Changes to an antibody Fv modelled against an Anaerostipes HTH domain-containing protein

A phenylalanine on one helix of the target, an HTH domain-containing protein from Anaerostipes, lay at the centre of the site, where both chains of the starting antibody met it. All structures and outcomes here were computed, so every change in binding is a prediction and not a measurement.

Target sequence: MKRRSTEIMQAILRSKENDISAKQFMSRYDISRRTLKNDINEINDFLKTISMEEILITEDGSFKFGGGCLTEKQ

Starting design: VH: QVQLVQSGAEVKKPGSSVKVSCKASGGTFSKAAISWVRQAPGQGLEWMGRIDPEDGTTNYAQKFQGRVTITADKSTSTAYMELSSLRSEDTAVYYCARDLGDGKYGYNILAYWGQGTLVTVSS VL: DIQMTQSPSSVSASVGDRVTITCRASQGEDYLVAWYQQTPGKAPKLLIYAGFLRHSGVPSRFSGSGSGTDFTLTISSLQPEDFATYYCQQTSPTSGTFGPGTKVDIK

Computed backbone of the complex, before any changes:
Amino acid sequence: MKRRSTEIMQAILRSKENDISAKQFMSRYDISRRTLKNDINEINDFLKTISMEEILITEDGSFKFGGGCLTEKQ
Amino acid sequence: QVQLVQSGAEVKKPGSSVKVSCKASGGTFSKAAISWVRQAPGQGLEWMGRIDPEDGTTNYAQKFQGRVTITADKSTSTAYMELSSLRSEDTAVYYCARDLGDGKYGYNILAYWGQGTLVTVSS
Amino acid sequence: DIQMTQSPSSVSASVGDRVTITCRASQGEDYLVAWYQQTPGKAPKLLIYAGFLRHSGVPSRFSGSGSGTDFTLTISSLQPEDFATYYCQQTSPTSGTFGPGTKVDIK
Repeated sequence: MKRRSTEIMQAILRSKENDISAKQFMSRYDISRRTLKNDINEINDFLKTISMEEILITEDGSFKFGGGCLTEKQ
Repeated sequence: QVQLVQSGAEVKKPGSSVKVSCKASGGTFSKAAISWVRQAPGQGLEWMGRIDPEDGTTNYAQKFQGRVTITADKSTSTAYMELSSLRSEDTAVYYCARDLGDGKYGYNILAYWGQGTLVTVSS
Repeated sequence: DIQMTQSPSSVSASVGDRVTITCRASQGEDYLVAWYQQTPGKAPKLLIYAGFLRHSGVPSRFSGSGSGTDFTLTISSLQPEDFATYYCQQTSPTSGTFGPGTKVDIK
């Protein structure tokens, strides 16, 4: 997994959902929303391998875990 | 609960081969990679390679390429590591370990370990 | 091709001390770091993966940090059972190189 994707994943997983936004990552890394989405896809491929719910970008640019059966234990 | 049980200790002569078994129980055998890691006396851990039991895909550390063969038998939930052309520096405890992650996209995060198998190579 | 180094190679510390172990990768791309504890005569035990995630049953005094080439394992308040050797590992789908280890002795 790319270094940028690793850093984004760690930031999202360490923080409350409302403290981190897609705009912050796009600005920090000077990347497009498409590039960020590709990074999130790579992160989600990794999260799947450890049986964690995927990360979604909300319409307002926040992050949340996917629905349904939550991986409540970390 | 995932459990890995390895075959017993072996004493080998230089130039011979050894084949260590690792029987898995709990979880789904074919879903996660099995790695082999060795540790010489007083030394650190060396990752040797892995196998994806679903399709038999292997990856080997460059140091062991050409001498190690890792196989799996889904019908018995058992992985094997064979090391050929043994030398005295191959004296070590050999561990099998199951990846935390699923399938061929697992990251070699070794969550479950066998008890280890001592292989002694002496003249 | 990735080489991993660890610092210090050993440390003597008292119960209750904070212990910090560092690990450095020769290159900073395409991998995550895991940390393992090994007591003499036993198999290694996974502590931390993906740089900071604790494995099930690992006490909260163990924490991981870092990214790129520099990674840290911290034991916030050393306990008698933490006497062990600690290994970092570069993790990727095709490789799993270990660092040389750090021995933690109780003073």

HC and LC denote the antibody's heavy and light chains, each numbered sequentially; residues without either label belong to the target. The phenylalanine, Phe46, was contacted by HC Tyr107, HC Ile109, LC Leu32 and LC Ala50. Nearby, Ile50 met HC Leu100 and LC Tyr49, while LC Phe52 lay against a second helix. The starting design served as the current lead until a variant improved on it.

Trial 1. With HC Leu100→Met and HC Gly101→Tyr, the antibody was predicted to bind worse and could not be placed reliably on the target. In CDR-H3, HC Leu100 had rested on Ile50 and HC Gly101 had grazed Thr49. A more flexible hydrophobic side chain, or a ring where there had been only hydrogen, may have disturbed this fit.

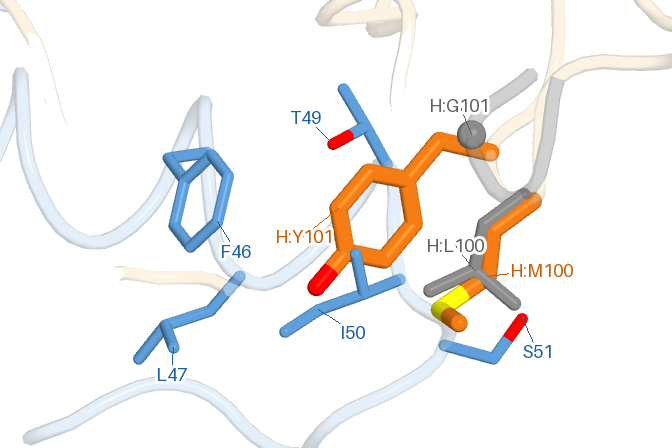
HC Leu100→Met and HC Gly101→Tyr overlaid on the earlier pose near Thr49 and Ile50, with old side chains gray, new ones orange and target residues blue. Throughout, dashed lines are the polar contacts of just the one model drawn; a bond that most other predictions lack is treated as absent in the text.

Trial 2. HC Leu100→Asn, LC Ala50→Gln and LC Phe52→Glu together had a negative predicted effect, leaving no dependable pose. The original side chains had covered, respectively, Ile50, Phe46 and the helical stretch of Gln10, Leu13 and Arg14. Their polar replacements probably suited this largely hydrophobic surface poorly.

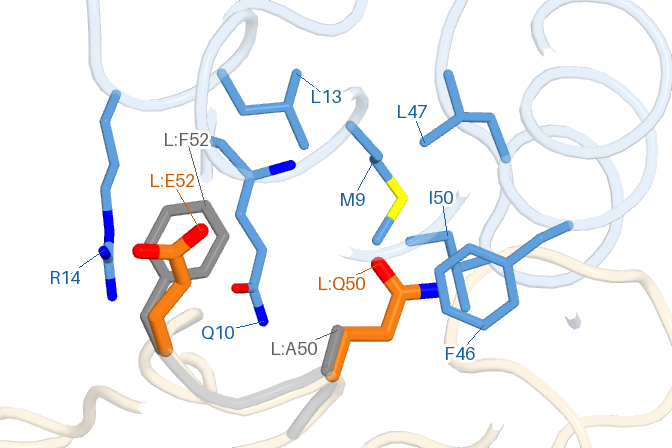
LC Ala50→Gln and LC Phe52→Glu superposed on the earlier pose, with Gln10, Leu13, Arg14 and Phe46.

Trial 3. The modelled interface deteriorated with HC Tyr107→Trp and LC Tyr31→Arg, and the binding position became uncertain. HC Tyr107 had lain against Phe46, where an indole may have been too bulky. Alternatively, the arginine, replacing a light contact with Met1 and Thr6, may have been repelled by the target's basic N-terminus.

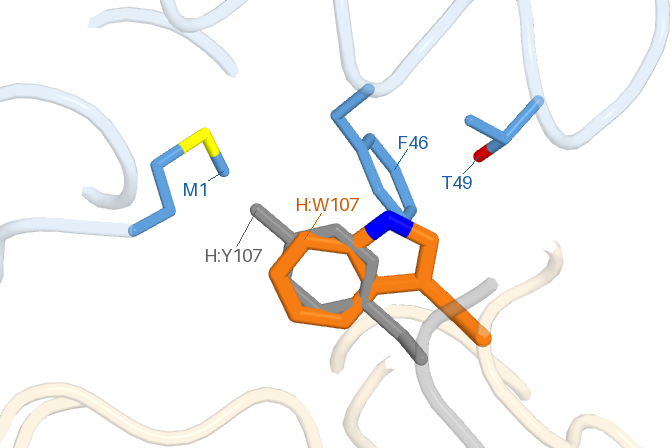
HC Tyr107→Trp beside Met1, Phe46 and Thr49.

Trial 4. HC Gly101→Tyr combined with HC Asp102→Ser was predicted to bind worse, with no settled pose. Both original residues had only brushed Thr49, so lost contacts explained little. Glycine permits unusual backbone angles, and its removal may have reshaped the loop.

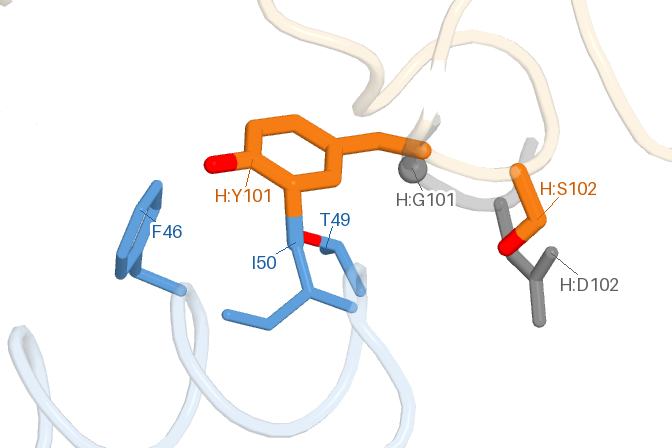
HC Gly101→Tyr and HC Asp102→Ser near Phe46, Thr49 and Ile50.

Trial 5. The predicted effect of HC Gly101→Pro and HC Tyr107→Phe was negative, and the complex was poorly defined. Proline would restrict the backbone beside Thr49. Phenylalanine retained a ring for Phe46 but lacked the hydroxyl; either change could have been responsible.

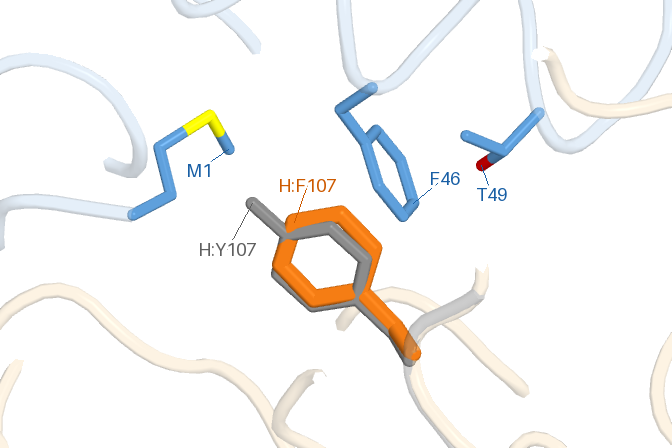
HC Tyr107→Phe overlaid on the earlier pose, with Met1, Phe46 and Thr49.

Trial 6. After HC Glu54→Ala and LC Leu32→Glu, the modelled interface deteriorated and no convincing pose emerged. HC Glu54 had made no consistent contact, whereas LC Leu32 had sat among Met1, Thr6 and Phe46. Burying a carboxylate there seemed the likelier cause.

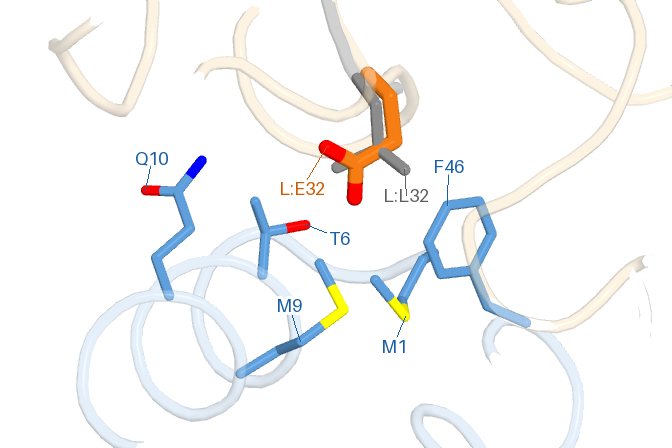
LC Leu32→Glu superposed on the earlier pose, among Met1, Thr6, Met9 and Phe46.

Trial 7. HC Tyr105→His with HC Gly106→Tyr left predicted binding essentially unchanged and was not retained. Both positions had skimmed Thr49; the histidine now rested against it, while the new tyrosine found no lasting partner. LC Asp30 also gained contact with Met1 and a hydrogen bond to the Lys2 backbone, without net benefit.

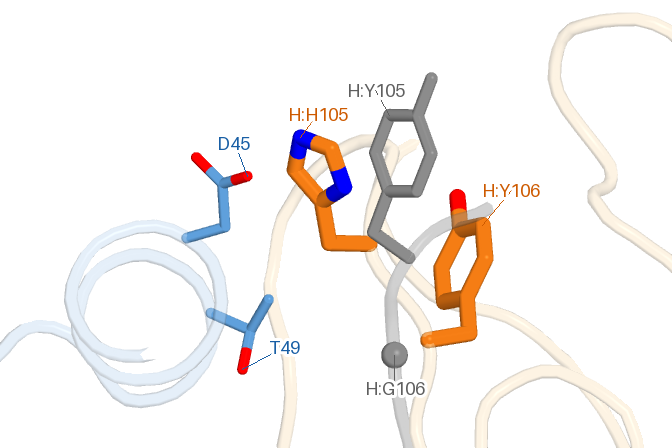
HC Tyr105→His and HC Gly106→Tyr beside Asp45 and Thr49.

Trial 8. Pairing HC Gly101→Tyr with LC Leu32→Phe gave a variant predicted to bind worse, its placement unresolved. Phenylalanine preserved the hydrophobicity of the contact with Met1, Thr6 and Phe46, but not its shape. The tyrosine near Thr49 could equally have caused the loss.

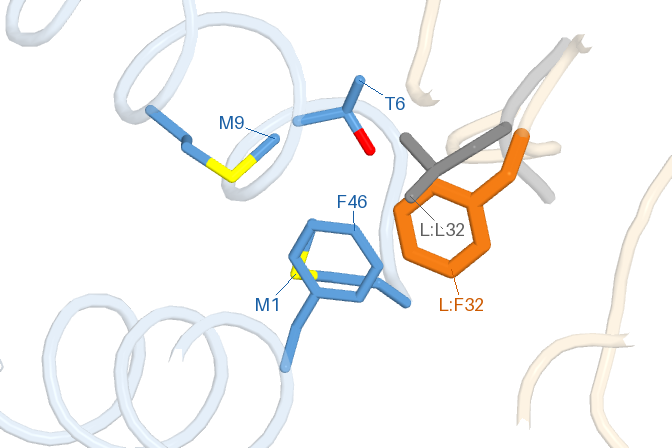
LC Leu32→Phe overlaid on the earlier pose, with Met1, Thr6, Met9 and Phe46.

Trial 9. LC Asp30→Glu and LC Leu53→Val had a negative predicted effect and yielded no trustworthy pose. The aspartate had lightly touched Met1 and Lys2, and the leucine Leu13 and Ile50. Such marginal contacts did not explain the result, although both changes altered side-chain reach.

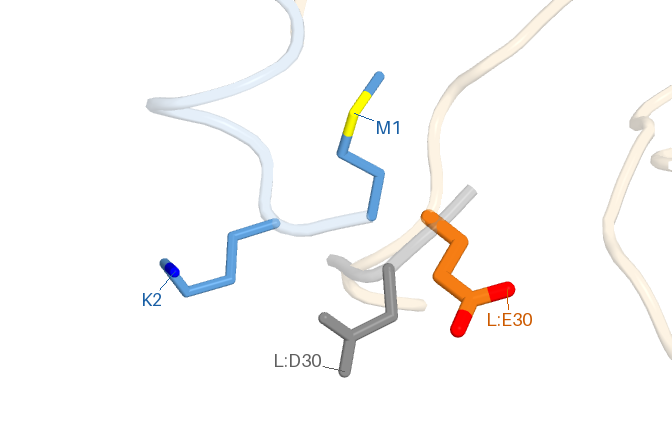
LC Asp30→Glu next to Met1 and Lys2.

Trial 10. The modelled interface deteriorated with HC Gly101→Met, HC Asp102→Arg and LC Tyr49→His, and the antibody's position was left in doubt. The HC changes added bulk and reversed a charge beside Thr49. The LC change offered Ile50 a smaller, more polar ring. Their contributions could not be separated.

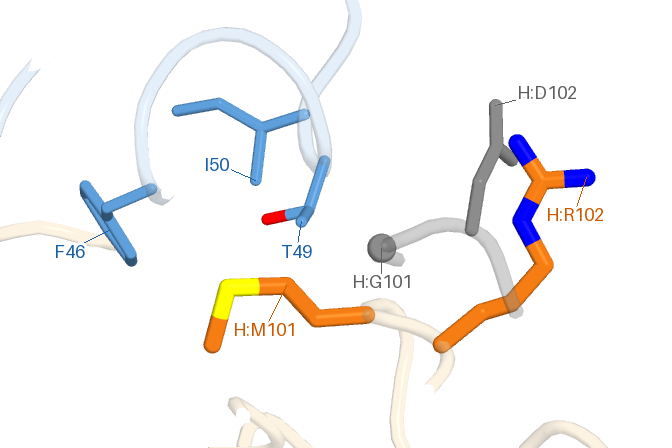
HC Gly101→Met and HC Asp102→Arg near Phe46, Thr49 and Ile50.

Trial 11. A variant carrying LC Asp30→Arg and LC Tyr49→Ala was predicted to bind worse and lacked a reliable pose. Alanine removed the framework ring that had covered Ile50. Arginine brought a long, positive side chain close to Lys2; as glutamate had also accompanied a loss here, length may have mattered as well as charge.

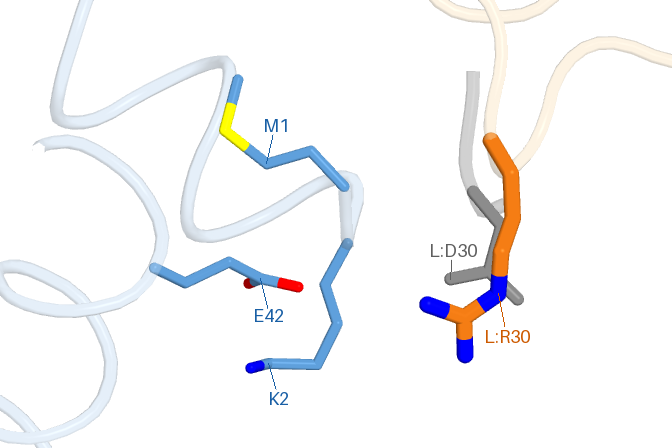
LC Asp30→Arg with Met1, Lys2 and Glu42.

Trial 12. For HC Tyr107→Arg with HC Ile109→Thr, the predicted effect was negative, and no clear binding arrangement remained. Both original residues had pressed against Phe46. A charged side chain and a smaller, polar one presumably covered its ring less well.

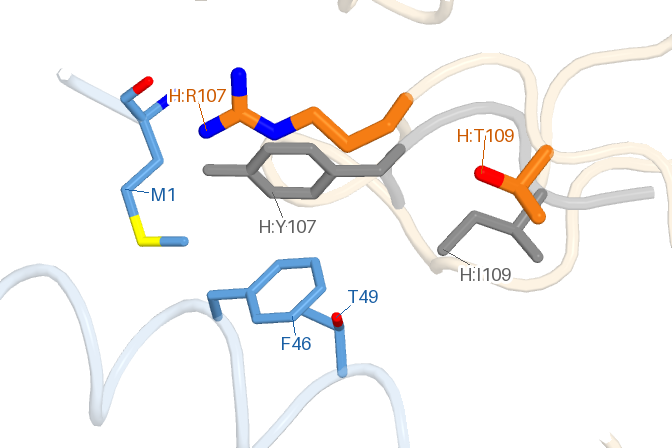
HC Tyr107→Arg and HC Ile109→Thr near Met1, Phe46 and Thr49.

Trial 13. With HC Tyr105→Ser and LC Leu32→Tyr, the modelled interface deteriorated and the pose became ambiguous. HC Tyr105 had scarcely reached Thr49, and its replacement had been tolerated in trial 7. Suspicion therefore fell on LC position 32, where neither an acid nor a ring seemed to match leucine's fit against Met1 and Phe46.

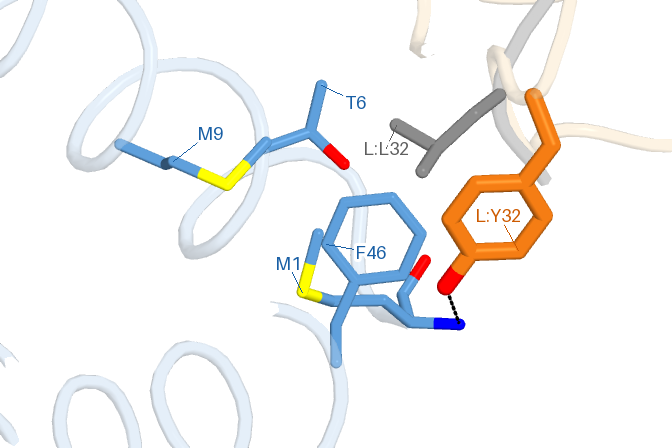
LC Leu32→Tyr among Met1, Thr6, Met9 and Phe46.

Trial 14. HC Tyr105→Asn and LC Glu29→Asp produced a design predicted to bind far better, which became the current lead. The asparagine grazed Thr49 as the tyrosine had. Whereas the glutamate had no steady partner, the aspartate lightly touched Met1, Lys2 and Arg3, a basic segment that plausibly suited it. LC Tyr49 lost its contact with Ile50. These small shifts did not fully explain so large a gain, and neither change was tested alone.

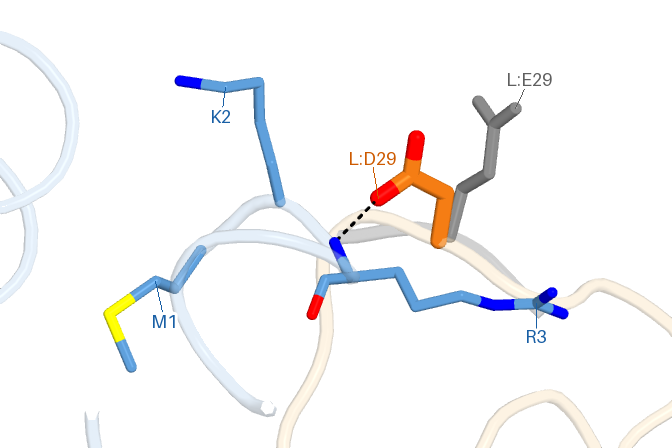
LC Glu29→Asp beside Met1, Lys2 and Arg3.

Trial 15. The modelled interface improved with HC Asp102→Glu and HC Gly106→Ser, and both were carried forward. In the current lead, HC Asp102 had formed a main-chain hydrogen bond with the Thr49 backbone, which glutamate preserved along with the charge. Serine added a slight contact with Thr49 where glycine by then had no stable one, perhaps helping to seat the loop. LC Leu32 no longer rested on Thr6.

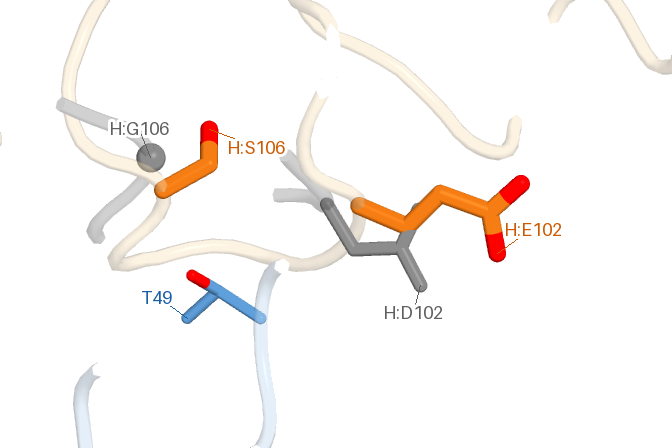
HC Asp102→Glu and HC Gly106→Ser beside Thr49.

Trial 16. HC Thr57→Glu, LC Pro93→Lys and LC Gly96→Ser had a positive predicted effect, and this variant became the current lead. None of these positions, in CDR-H2 and CDR-L3, contacted the target consistently before or after, so the benefit was probably indirect. HC Leu100, HC Asn105 and HC Ser106 settled against Ile50, Asp45 and Thr49, respectively. Meanwhile, LC Asp30 lost a hydrogen bond to the Met1 backbone, and LC Tyr31 lost contact with Arg3.

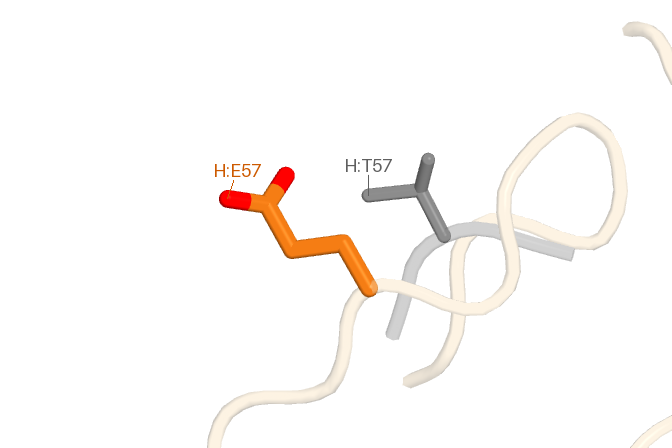
HC Thr57→Glu, with no target residue near enough to be drawn.

Trial 17. With HC Gly101→Tyr and HC Asn105→Thr, the antibody was predicted to bind far worse and lost its well-defined pose. The glycine had lain close to Thr49 and Ile50, and the asparagine against Asp45. Branched threonine may have fitted poorly, but every variant lacking this glycine had fared badly, suggesting a need for its small size or flexibility.

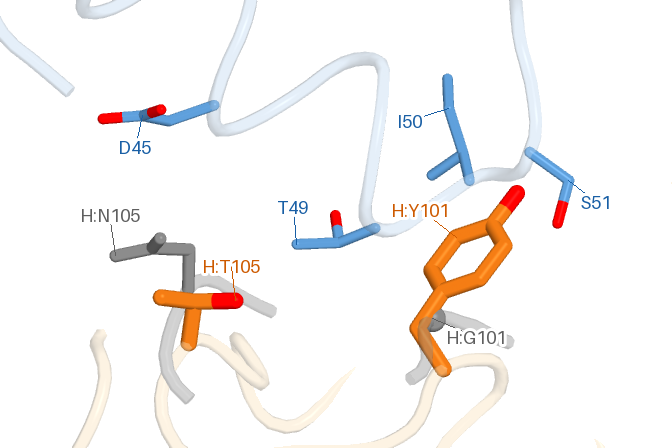
HC Gly101→Tyr and HC Asn105→Thr with Asp45, Thr49, Ile50 and Ser51.

Trial 18. The predicted effect of HC Ile109→Pro and LC Gly28→Asp was strongly negative, with no credible pose. Proline removed the branched side chain from Phe46 and would constrain CDR-H3. LC Gly28 had no regular contact, although replacing it might have distorted CDR-L1.

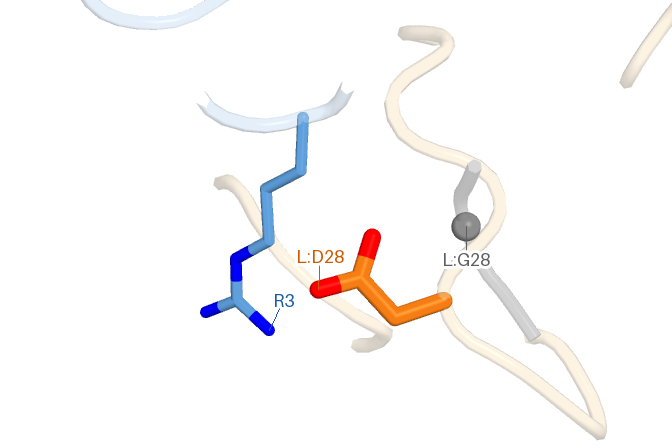
LC Gly28→Asp superposed on the earlier pose, near Arg3.

The design from trial 16 was the best overall, with a confidently modelled interface and far better predicted binding than the start. It carried HC Thr57→Glu, HC Asp102→Glu, HC Tyr105→Asn, HC Gly106→Ser, LC Glu29→Asp, LC Pro93→Lys and LC Gly96→Ser.

Final design: VH: QVQLVQSGAEVKKPGSSVKVSCKASGGTFSKAAISWVRQAPGQGLEWMGRIDPEDGETNYAQKFQGRVTITADKSTSTAYMELSSLRSEDTAVYYCARDLGEGKNSYNILAYWGQGTLVTVSS VL: DIQMTQSPSSVSASVGDRVTITCRASQGDDYLVAWYQQTPGKAPKLLIYAGFLRHSGVPSRFSGSGSGTDFTLTISSLQPEDFATYYCQQTSKTSSTFGPGTKVDIK

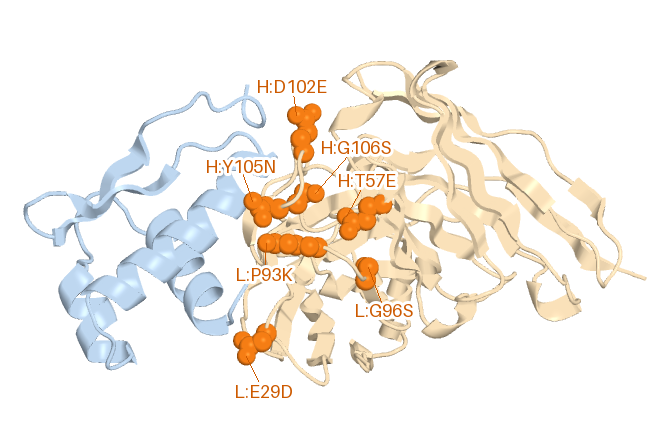
The whole final complex, with the target pale blue, the antibody pale orange and side chains differing from the start as orange spheres.

For this target, the predictions favored a closely fitted hydrophobic centre. Phe46 was covered by HC Tyr107, HC Ile109, LC Leu32 and LC Ala50, with the tyrosine also hydrogen-bonding to the Met1 backbone. Ile50 was met by aliphatic HC Leu100, and Leu13 by LC Phe52 and LC Leu53. Along the Leu13 helix, the backbones of LC Ala50 and LC Gly66 bonded to Gln10, that of LC Gly64 to Arg14, and LC Ser67 bonded to Glu7.

At the rim, the predictions favored polar and acidic residues: LC Asp29 and LC Asp30 bonded to the backbone of Arg3 and Met1, HC Asn105 lay on Asp45, and HC Ser106 and the main chain of HC Glu102 engaged Thr49. Although no change was tested alone, the predictions argued against replacing HC Gly101 or HC Tyr107, putting a ring or charge at LC position 32, or introducing polar side chains or proline over Phe46 and Ile50.